The target was UPF0235 protein BJ993_003877 from Nocardioidaceae, or possibly one domain of it.

Target sequence: MEIEPDQPWWRPEQGSTTTWLLSVRVQPGASRTGVAGPTGPEGAELKVRLASPPVDGRANEELVRWLARELGVPRSAVTLVRGQTSRSKQLRIDTTNRRS

Starting binder, a nanobody numbered sequentially along its chain: QVQLQESGGGLVQAGGSLRLSCAAAGRRLFFFRVGWFRQAPGKEREFVGTMIWIDGATYYADSVKGRFIISRDNAKNTVYLQMNSLKPEDTAVYYCAAGGLYKRSLYDYDYWGQGTQVTVSS

This is the structural model for those sequences.
């Protein structure tokens, strides 16, 4: 049986075989960047602590950098598509050029 | 890169229990599925079970469901396979494997351990 990796916080983008949507809730000001697990109603967002000052540009840069590293993709493959100034964010991940 | 090392195999009597460990190095397993496979002599490698690291969601082969439990320790970057009510047909080399969550198949993994022998005697 094949199980699709379809979690509320991690879903394939409709009409694509190589792109994914990731929903997160960020918490800046942490000592290190990491995942705290699913959060919110029905686990709809992935809580991510960020080792960054609580200023918008710095938090977004750290999130994108960290995700690219953790997912093994180029930084250009990670696009913040929603929530530039919100703690609730959505990102698009292109896995076409994934590096192992 | 992810390096995986299984441990905890050995000889156990039927009805007994054994816990396998799979320690990972190189990367955190946040965006990985970590699975267990086994291969008995003369047979193909078969799926045992898998766990999505972030939320702990698990899926098991019918032959082990209810007897085997996959868990993890985030601090040690380690996955466990608790094997209970062991039977002689569970005798095999057990492998852990890690694959990215972007994989659409339960059976598609990028990194594999060396394996650990489990022998269940009557």
């Amino acid at each position: 049986m094949e199980i699709e990796p379809d979690q509320p916080w991690w879903r394939p983008e409709q009409g694509s075989t190589t792109t994914w949507l990731l929903s997160v809730r960020v918490q800046p000001g942490a000592s290190r960047t990491g995942v705290a697990g699913p959060t919110g109603p029905e686990g709809a967002e992935l809580k991510v602590r960020l080792a960054s000052p609580p200023v918008d540009g710095r938090a977004n840069e750290e999130l994108v950098r960290w995700l690219a590293r953790e997912l093994g993709v180029p930084r250009s493959a990670v696009t913040l598509v929603r929530g530039q100034t919100s703690r609730s964010k959505q990102l698009r991940i292109d896995t076409t050029n994934r590096r192992s | 890169q992810v390096q995986l090392q299984e441990s905890g195999g050995g000889l156990v009597q039927a009805g007994g229990s054994l816990r396998l460990s799979c320690a990972a190095a190189g990367r955190r397993l946040f965006f990985f599925r970590v699975g267990w496979f086994r291969q008995a002599p003369g047979k193909e490698r078969e799926f045992v079970g898998t766990m999505i690291w972030i939320d702990g969601a698990t899926y098991y082969a019918d032959s082990v469901k209810g007897r085997f439990i996959i868990s993890r320790d985030n601090a040690k970057n380690t996955v466990y396979l608790q094997m209970n009510s062991l039977k002689p047909e569970d005798t095999a080399v057990y492998y852990c494997a890690a694959g990215g969550l972007y994989k659409r198949s339960l059976y598609d993994y990028d990194y594999w351990g060396q394996g650990t022998q489990v022998t269940v005697s009557s």

All structures and effects described here were computed, and none was measured by experiment.

## Design 1: R28K, F30W, F31Y

With R28K, F30W and F31Y in CDR1, predicted affinity was severely compromised. No reliable pose emerged. Binder F31 had nestled among target V35, L46 and the helix residues W66, L67, E70 and L71, while F30 rested on V35 and W66, and R28 only grazed E70. An added hydroxyl or a larger ring may have fitted this mostly nonpolar patch poorly.

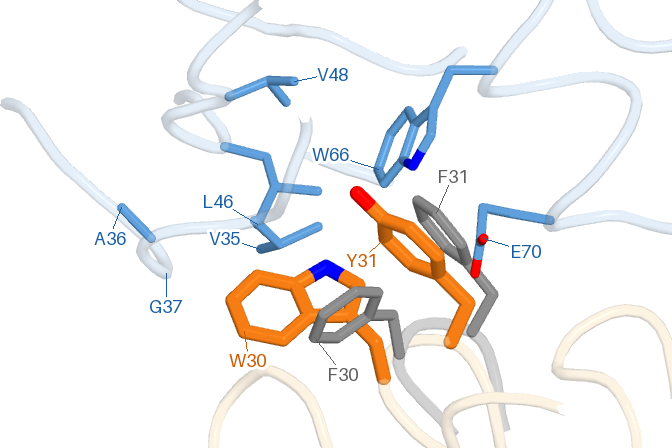
F31Y and F30W laid onto the earlier pose near target V35, W66 and E70, with old side chains gray, new ones orange and target residues blue. Here and below, any dashes link polar atoms that lie close in one sampled model; the text follows the consensus of the predictions, so the two can differ.

## Design 2: F31Y, L101D, Y107N

Swaps F31Y, L101D and Y107N may have made the starting binder far less potent at binding, as the prediction gave no dependable complex. In CDR3, L101 had lain against target W9 and W10, and Y107 had packed on M1 and hydrogen-bonded to its backbone. Aspartate is a poor partner for tryptophan rings, although the recurring F31Y could also have been responsible.

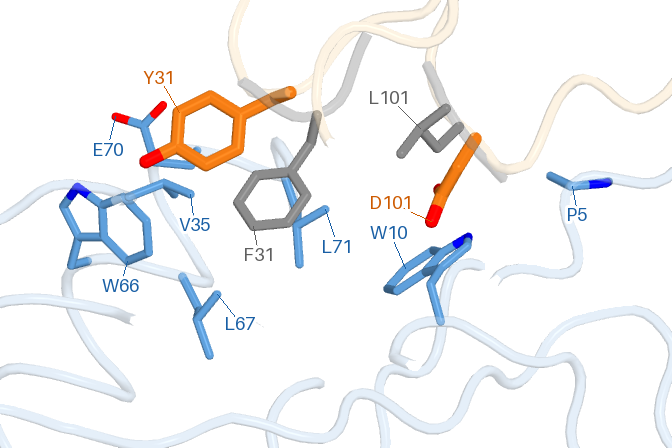
F31Y and L101D overlaid on the earlier pose, with target W10, V35 and W66.

## Design 3: R33E, L101Y

R33E and L101Y left the modelled hold on the target much looser than at the start, with the binder's placement uncertain. R33 in CDR1 had only brushed target P5, but reversing its charge put an acid near the target's acidic N-terminus. Tyrosine may also have been too bulky for the leucine's place beside W9 and W10.

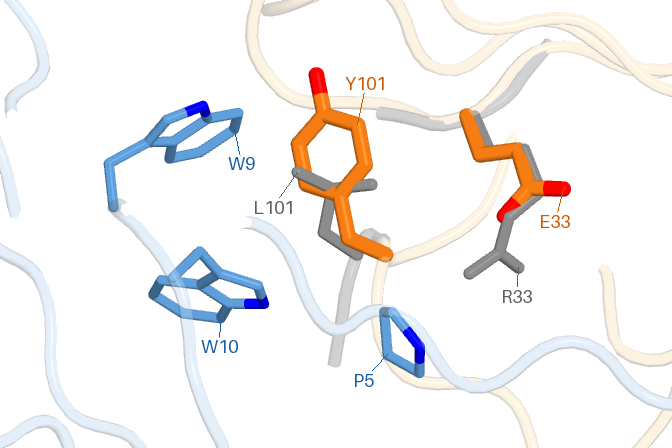
L101Y and R33E overlaid on the earlier pose, with target P5, W9 and W10.

## Design 4: F31Y, R104V, S105Y

For F31Y, R104V and S105Y, the predicted binding verdict was strongly unfavorable. No credible pose remained. Binder R104 had formed a salt bridge with target E4 and packed on W20, while S105 touched E2. Valine could not keep that bridge, but F31Y was again present, so the CDR3 swaps could not be judged separately.

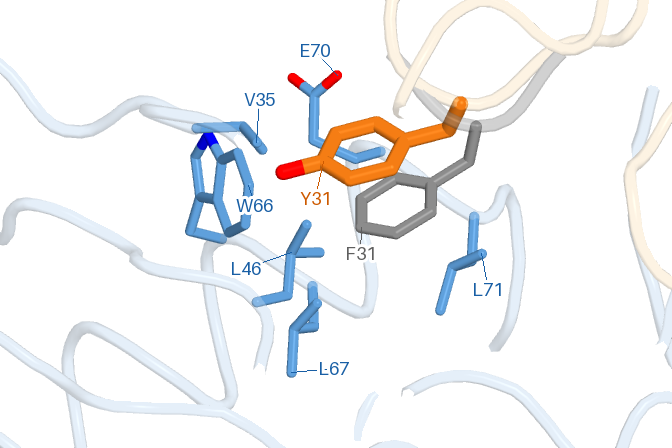
F31Y overlaid on the earlier pose, among target V35, L46, W66 and L71.

## Design 5: L101S, L106I

Under L101S and L106I, computed affinity fell steeply from the start, and the binder could not be placed with confidence. L106 had packed on target I3, and isoleucine preserved its nonpolar character. Serine removed most of the surface that L101 offered to W9 and W10, making it the likelier, though unproven, cause.

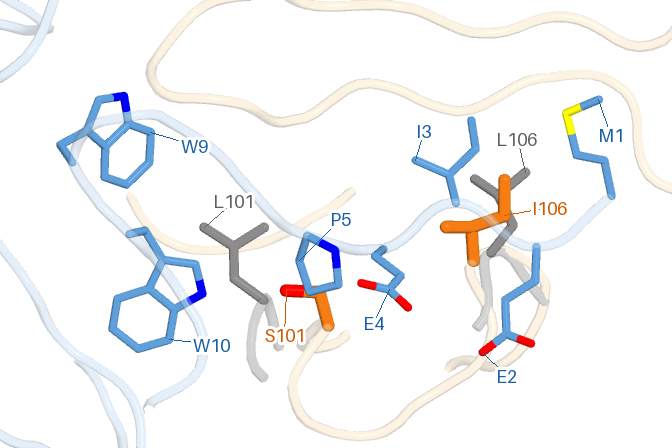
L101S and L106I overlaid on the earlier pose, with target I3, W9 and W10.

## Design 6: F30L

F30L was predicted to make the starting binder more potent at binding. Leucine kept the phenylalanine's contacts with target V35 and W66 and added packing on E70. A smaller, more flexible nonpolar side chain apparently settled better against the helix. This became the best design so far.

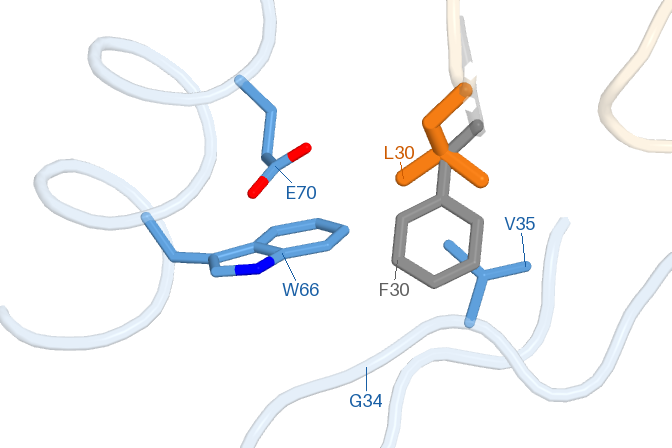
F30L beside target V35, W66 and E70.

## Design 7: F32Y, K103T

F32Y and K103T loosened the predicted hold relative to the best design so far. Neither residue at binder position 32 made steady contact, and both at 103 only skimmed target W20, so local contacts did not explain the decline. Elsewhere, binder Y59 gained packing on target I3, but L101 lost W9, and R27 and R104 lost hydrogen bonds to the backbones of target E70 and S16, respectively.

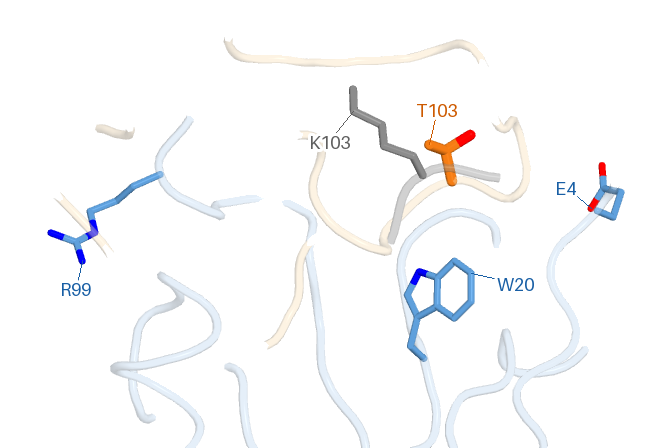
K103T near target E4, W20 and R99.

## Design 8: G100P, Y102G

For G100P and Y102G, the computed binding verdict was favorable. Binder G100 had lacked a steady partner, whereas proline packed on target R98. Glycine at 102 gave up the tyrosine's packing on W20, T95 and R98, but its backbone hydrogen-bonded to E4.

The backbones of binder L101, K103 and L106 gained hydrogen bonds to target R98, E4 and E2, respectively, while L101 lost one to W10 and I54 lost contact with V35. Rigid proline and flexible glycine may together have reshaped CDR3. Both joined F30L in the best design so far.

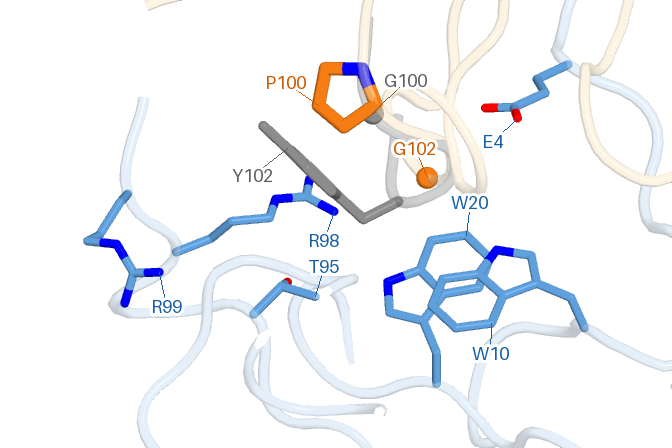
Y102G and G100P with target E4, W20, T95 and R98.

## Design 9: R33P, A57S, L106Y

With R33P, A57S and L106Y, predicted affinity dropped far below that of the best design so far. No convincing pose was found. Binder R33 had by now formed a salt bridge with target E4, which proline could not supply. L106 had packed on E2 and paired with its backbone, while A57 in CDR2 scarcely reached Q7.

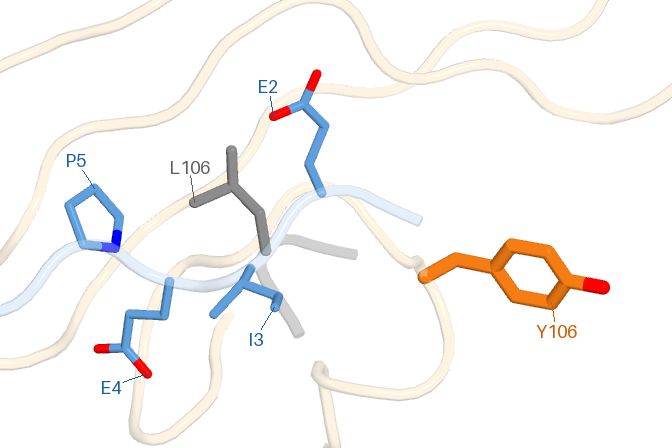
L106Y overlaid on the earlier pose, beside target E2, I3 and E4.

## Design 10: I54V, R104Q, L106R

I54V, R104Q and L106R may have rendered the binder more potent in predicted binding than the best design so far. In CDR2, valine kept target W9 and L46 and regained V35. Glutamine at 104 packed on T17, surrendering the arginine's contacts with E4, S16 and W20. Arginine at 106 left E2, packed on E4, hydrogen-bonded to its backbone and formed a salt bridge with D6.

Positive charge plausibly suited this acidic stretch, although no swap was isolated. All three were carried forward, despite lost contacts between binder R27, L30 and G102 and target E70, V35 and E4, respectively.

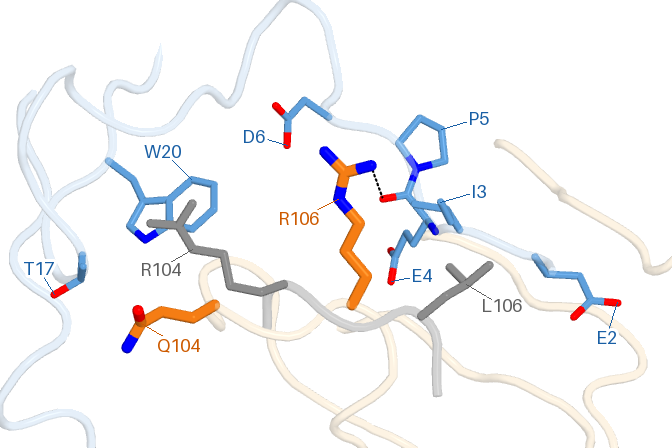
L106R and R104Q with target E4, D6, T17 and W20.

## Design 11: R28F, R33S, Y107W

R28F, R33S and Y107W left the expected hold far looser than in the best design so far, with no trustworthy pose. Binder R28 had been marginal at target E70, but serine at 33 removed the salt bridge to E4. Tryptophan may also have disturbed the fit of Y107, which had packed on M1 and I3 and hydrogen-bonded to the E2 backbone.

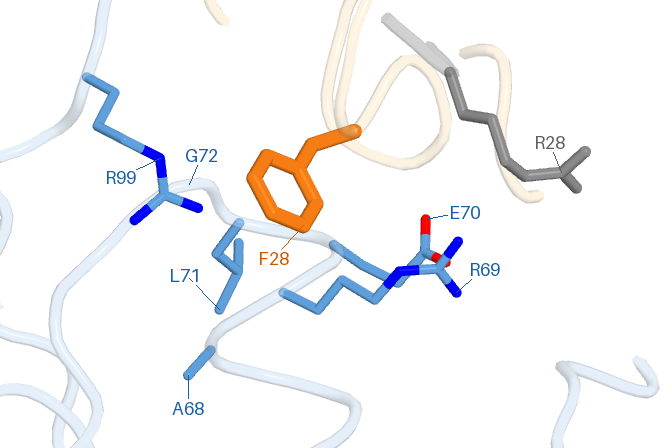
R28F overlaid on the earlier pose, near target R69, E70 and L71.

## Design 12: L30K, R33H

For L30K and R33H, the modelled binding verdict was heavily unfavorable against the best design so far. The complex became poorly defined. Lysine brought a charge to where L30 had packed on target W66 and E70, and histidine, shorter and mostly neutral, was unlikely to replace arginine opposite E4.

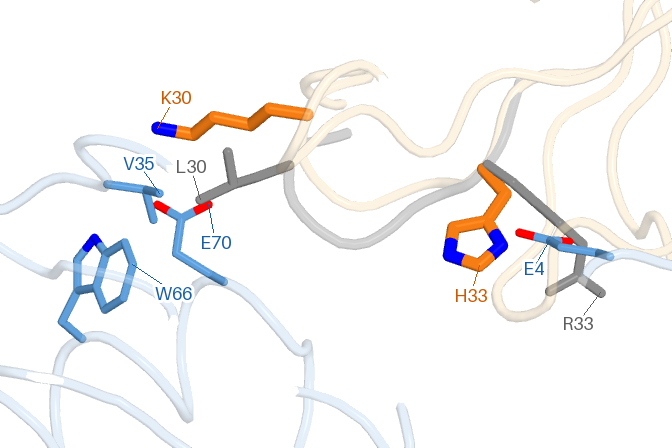
R33H and L30K overlaid on the earlier pose, with target E4, W66 and E70.

## Design 13: F31T, R106Y

F31T and R106Y left computed affinity badly compromised relative to the best design so far, and the pose unresolved. Threonine was probably too small and polar to fill the phenylalanine's site between target L46 and the helix. Tyrosine at 106 also forfeited the salt bridge to D6.

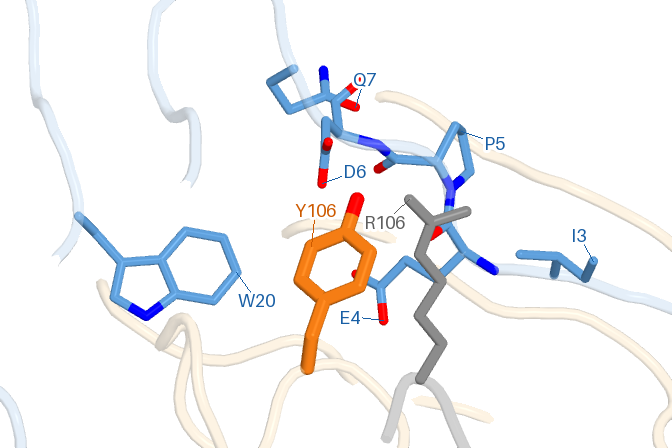
R106Y overlaid on the earlier pose, near target E4, P5 and D6.

## Design 14: R28K, R33G, L101F

R28K, R33G and L101F were predicted to make the binder much less potent than the best design so far. No binding mode was well supported. R28 had hardly engaged target E70, but glycine erased the side chain that paired with E4. Phenylalanine, though nonpolar, may have crowded W9 and W10, where L101 had packed while its backbone hydrogen-bonded to R98.

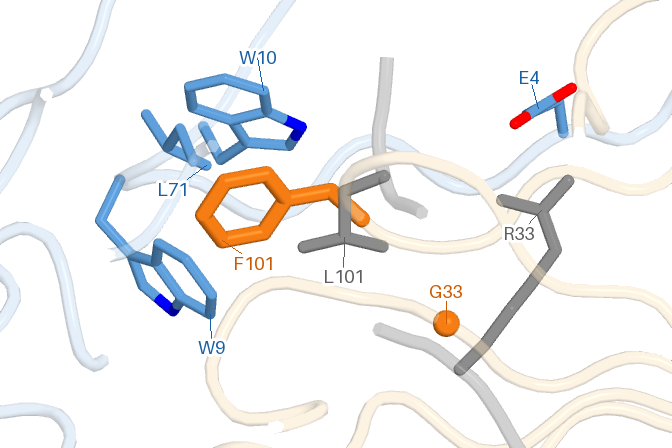
L101F and R33G with target E4, W9 and W10.

## Design 15: R28S, R33P, Q104R

R28S, R33P and Q104R greatly loosened the predicted hold of the best design so far, leaving its position in doubt. Binder Q104 had rested on target T17, but earlier designs had accommodated arginine there, and R28 contributed little contact. Suspicion therefore fell on R33P, which removed the bridge to E4 and constrained the backbone.

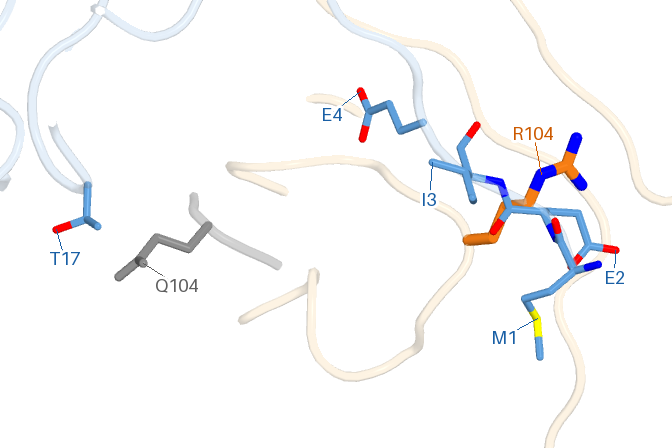
Q104R overlaid on the earlier pose, near target E4 and T17.

## Design 16: Y107R

For Y107R, the predicted binding verdict was neutral against the best design so far. Arginine kept the hydrogen bond to the target's E2 backbone and traded packing on M1 and I3 for a salt bridge with E4. Gain and loss appeared to cancel, and tyrosine was retained.

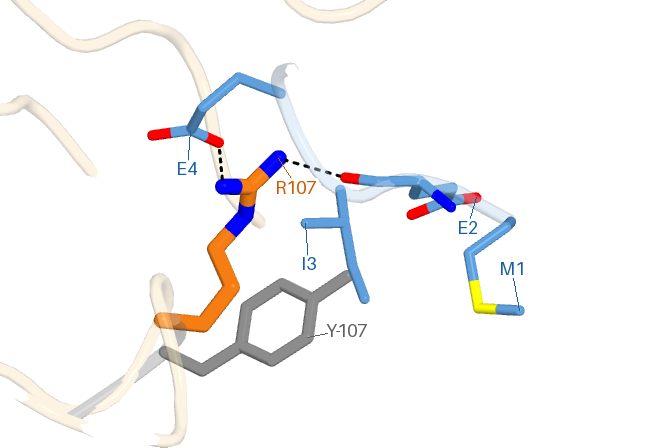
Y107R beside target M1, E2, I3 and E4.

## What the predictions favored

Design 10 was the best overall, carrying F30L, I54V, G100P, Y102G, R104Q and L106R. Its interface was confidently modelled, and its predicted binding was far better than at the start.

Final sequence: QVQLQESGGGLVQAGGSLRLSCAAAGRRLLFFRVGWFRQAPGKEREFVGTMIWVDGATYYADSVKGRFIISRDNAKNTVYLQMNSLKPEDTAVYYCAAGPLGKQSRYDYDYWGQGTQVTVSS

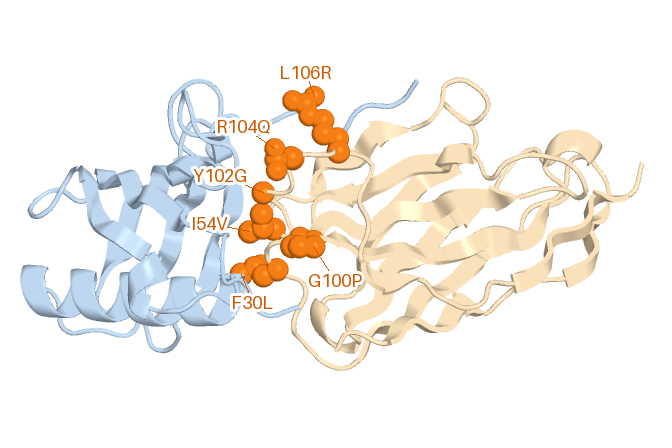
The final complex, with the target pale blue, the binder pale orange and side chains differing from the start as orange spheres.

The predictions favored nonpolar side chains of the right size on the target's hydrophobic surfaces: binder L30 and F31 against the helix around W66, V54 against W9, V35 and L46, and L101 against W9 and W10. Along the acidic N-terminus they favored arginine at binder positions 33 and 106, paired with target E4 and D6, and accepted tyrosine or arginine at 107. Binder D55 and Y59 added hydrogen bonds to target Q7, and the P100 and G102 pair accompanied backbone bonding from CDR3 to target R98 and W20.

The swaps to avoid were those at F31, R33 and L101, and bulky or charged residues at 30. Every design containing one lost its modelled pose, although each also carried other swaps, so these cautions remained inferences.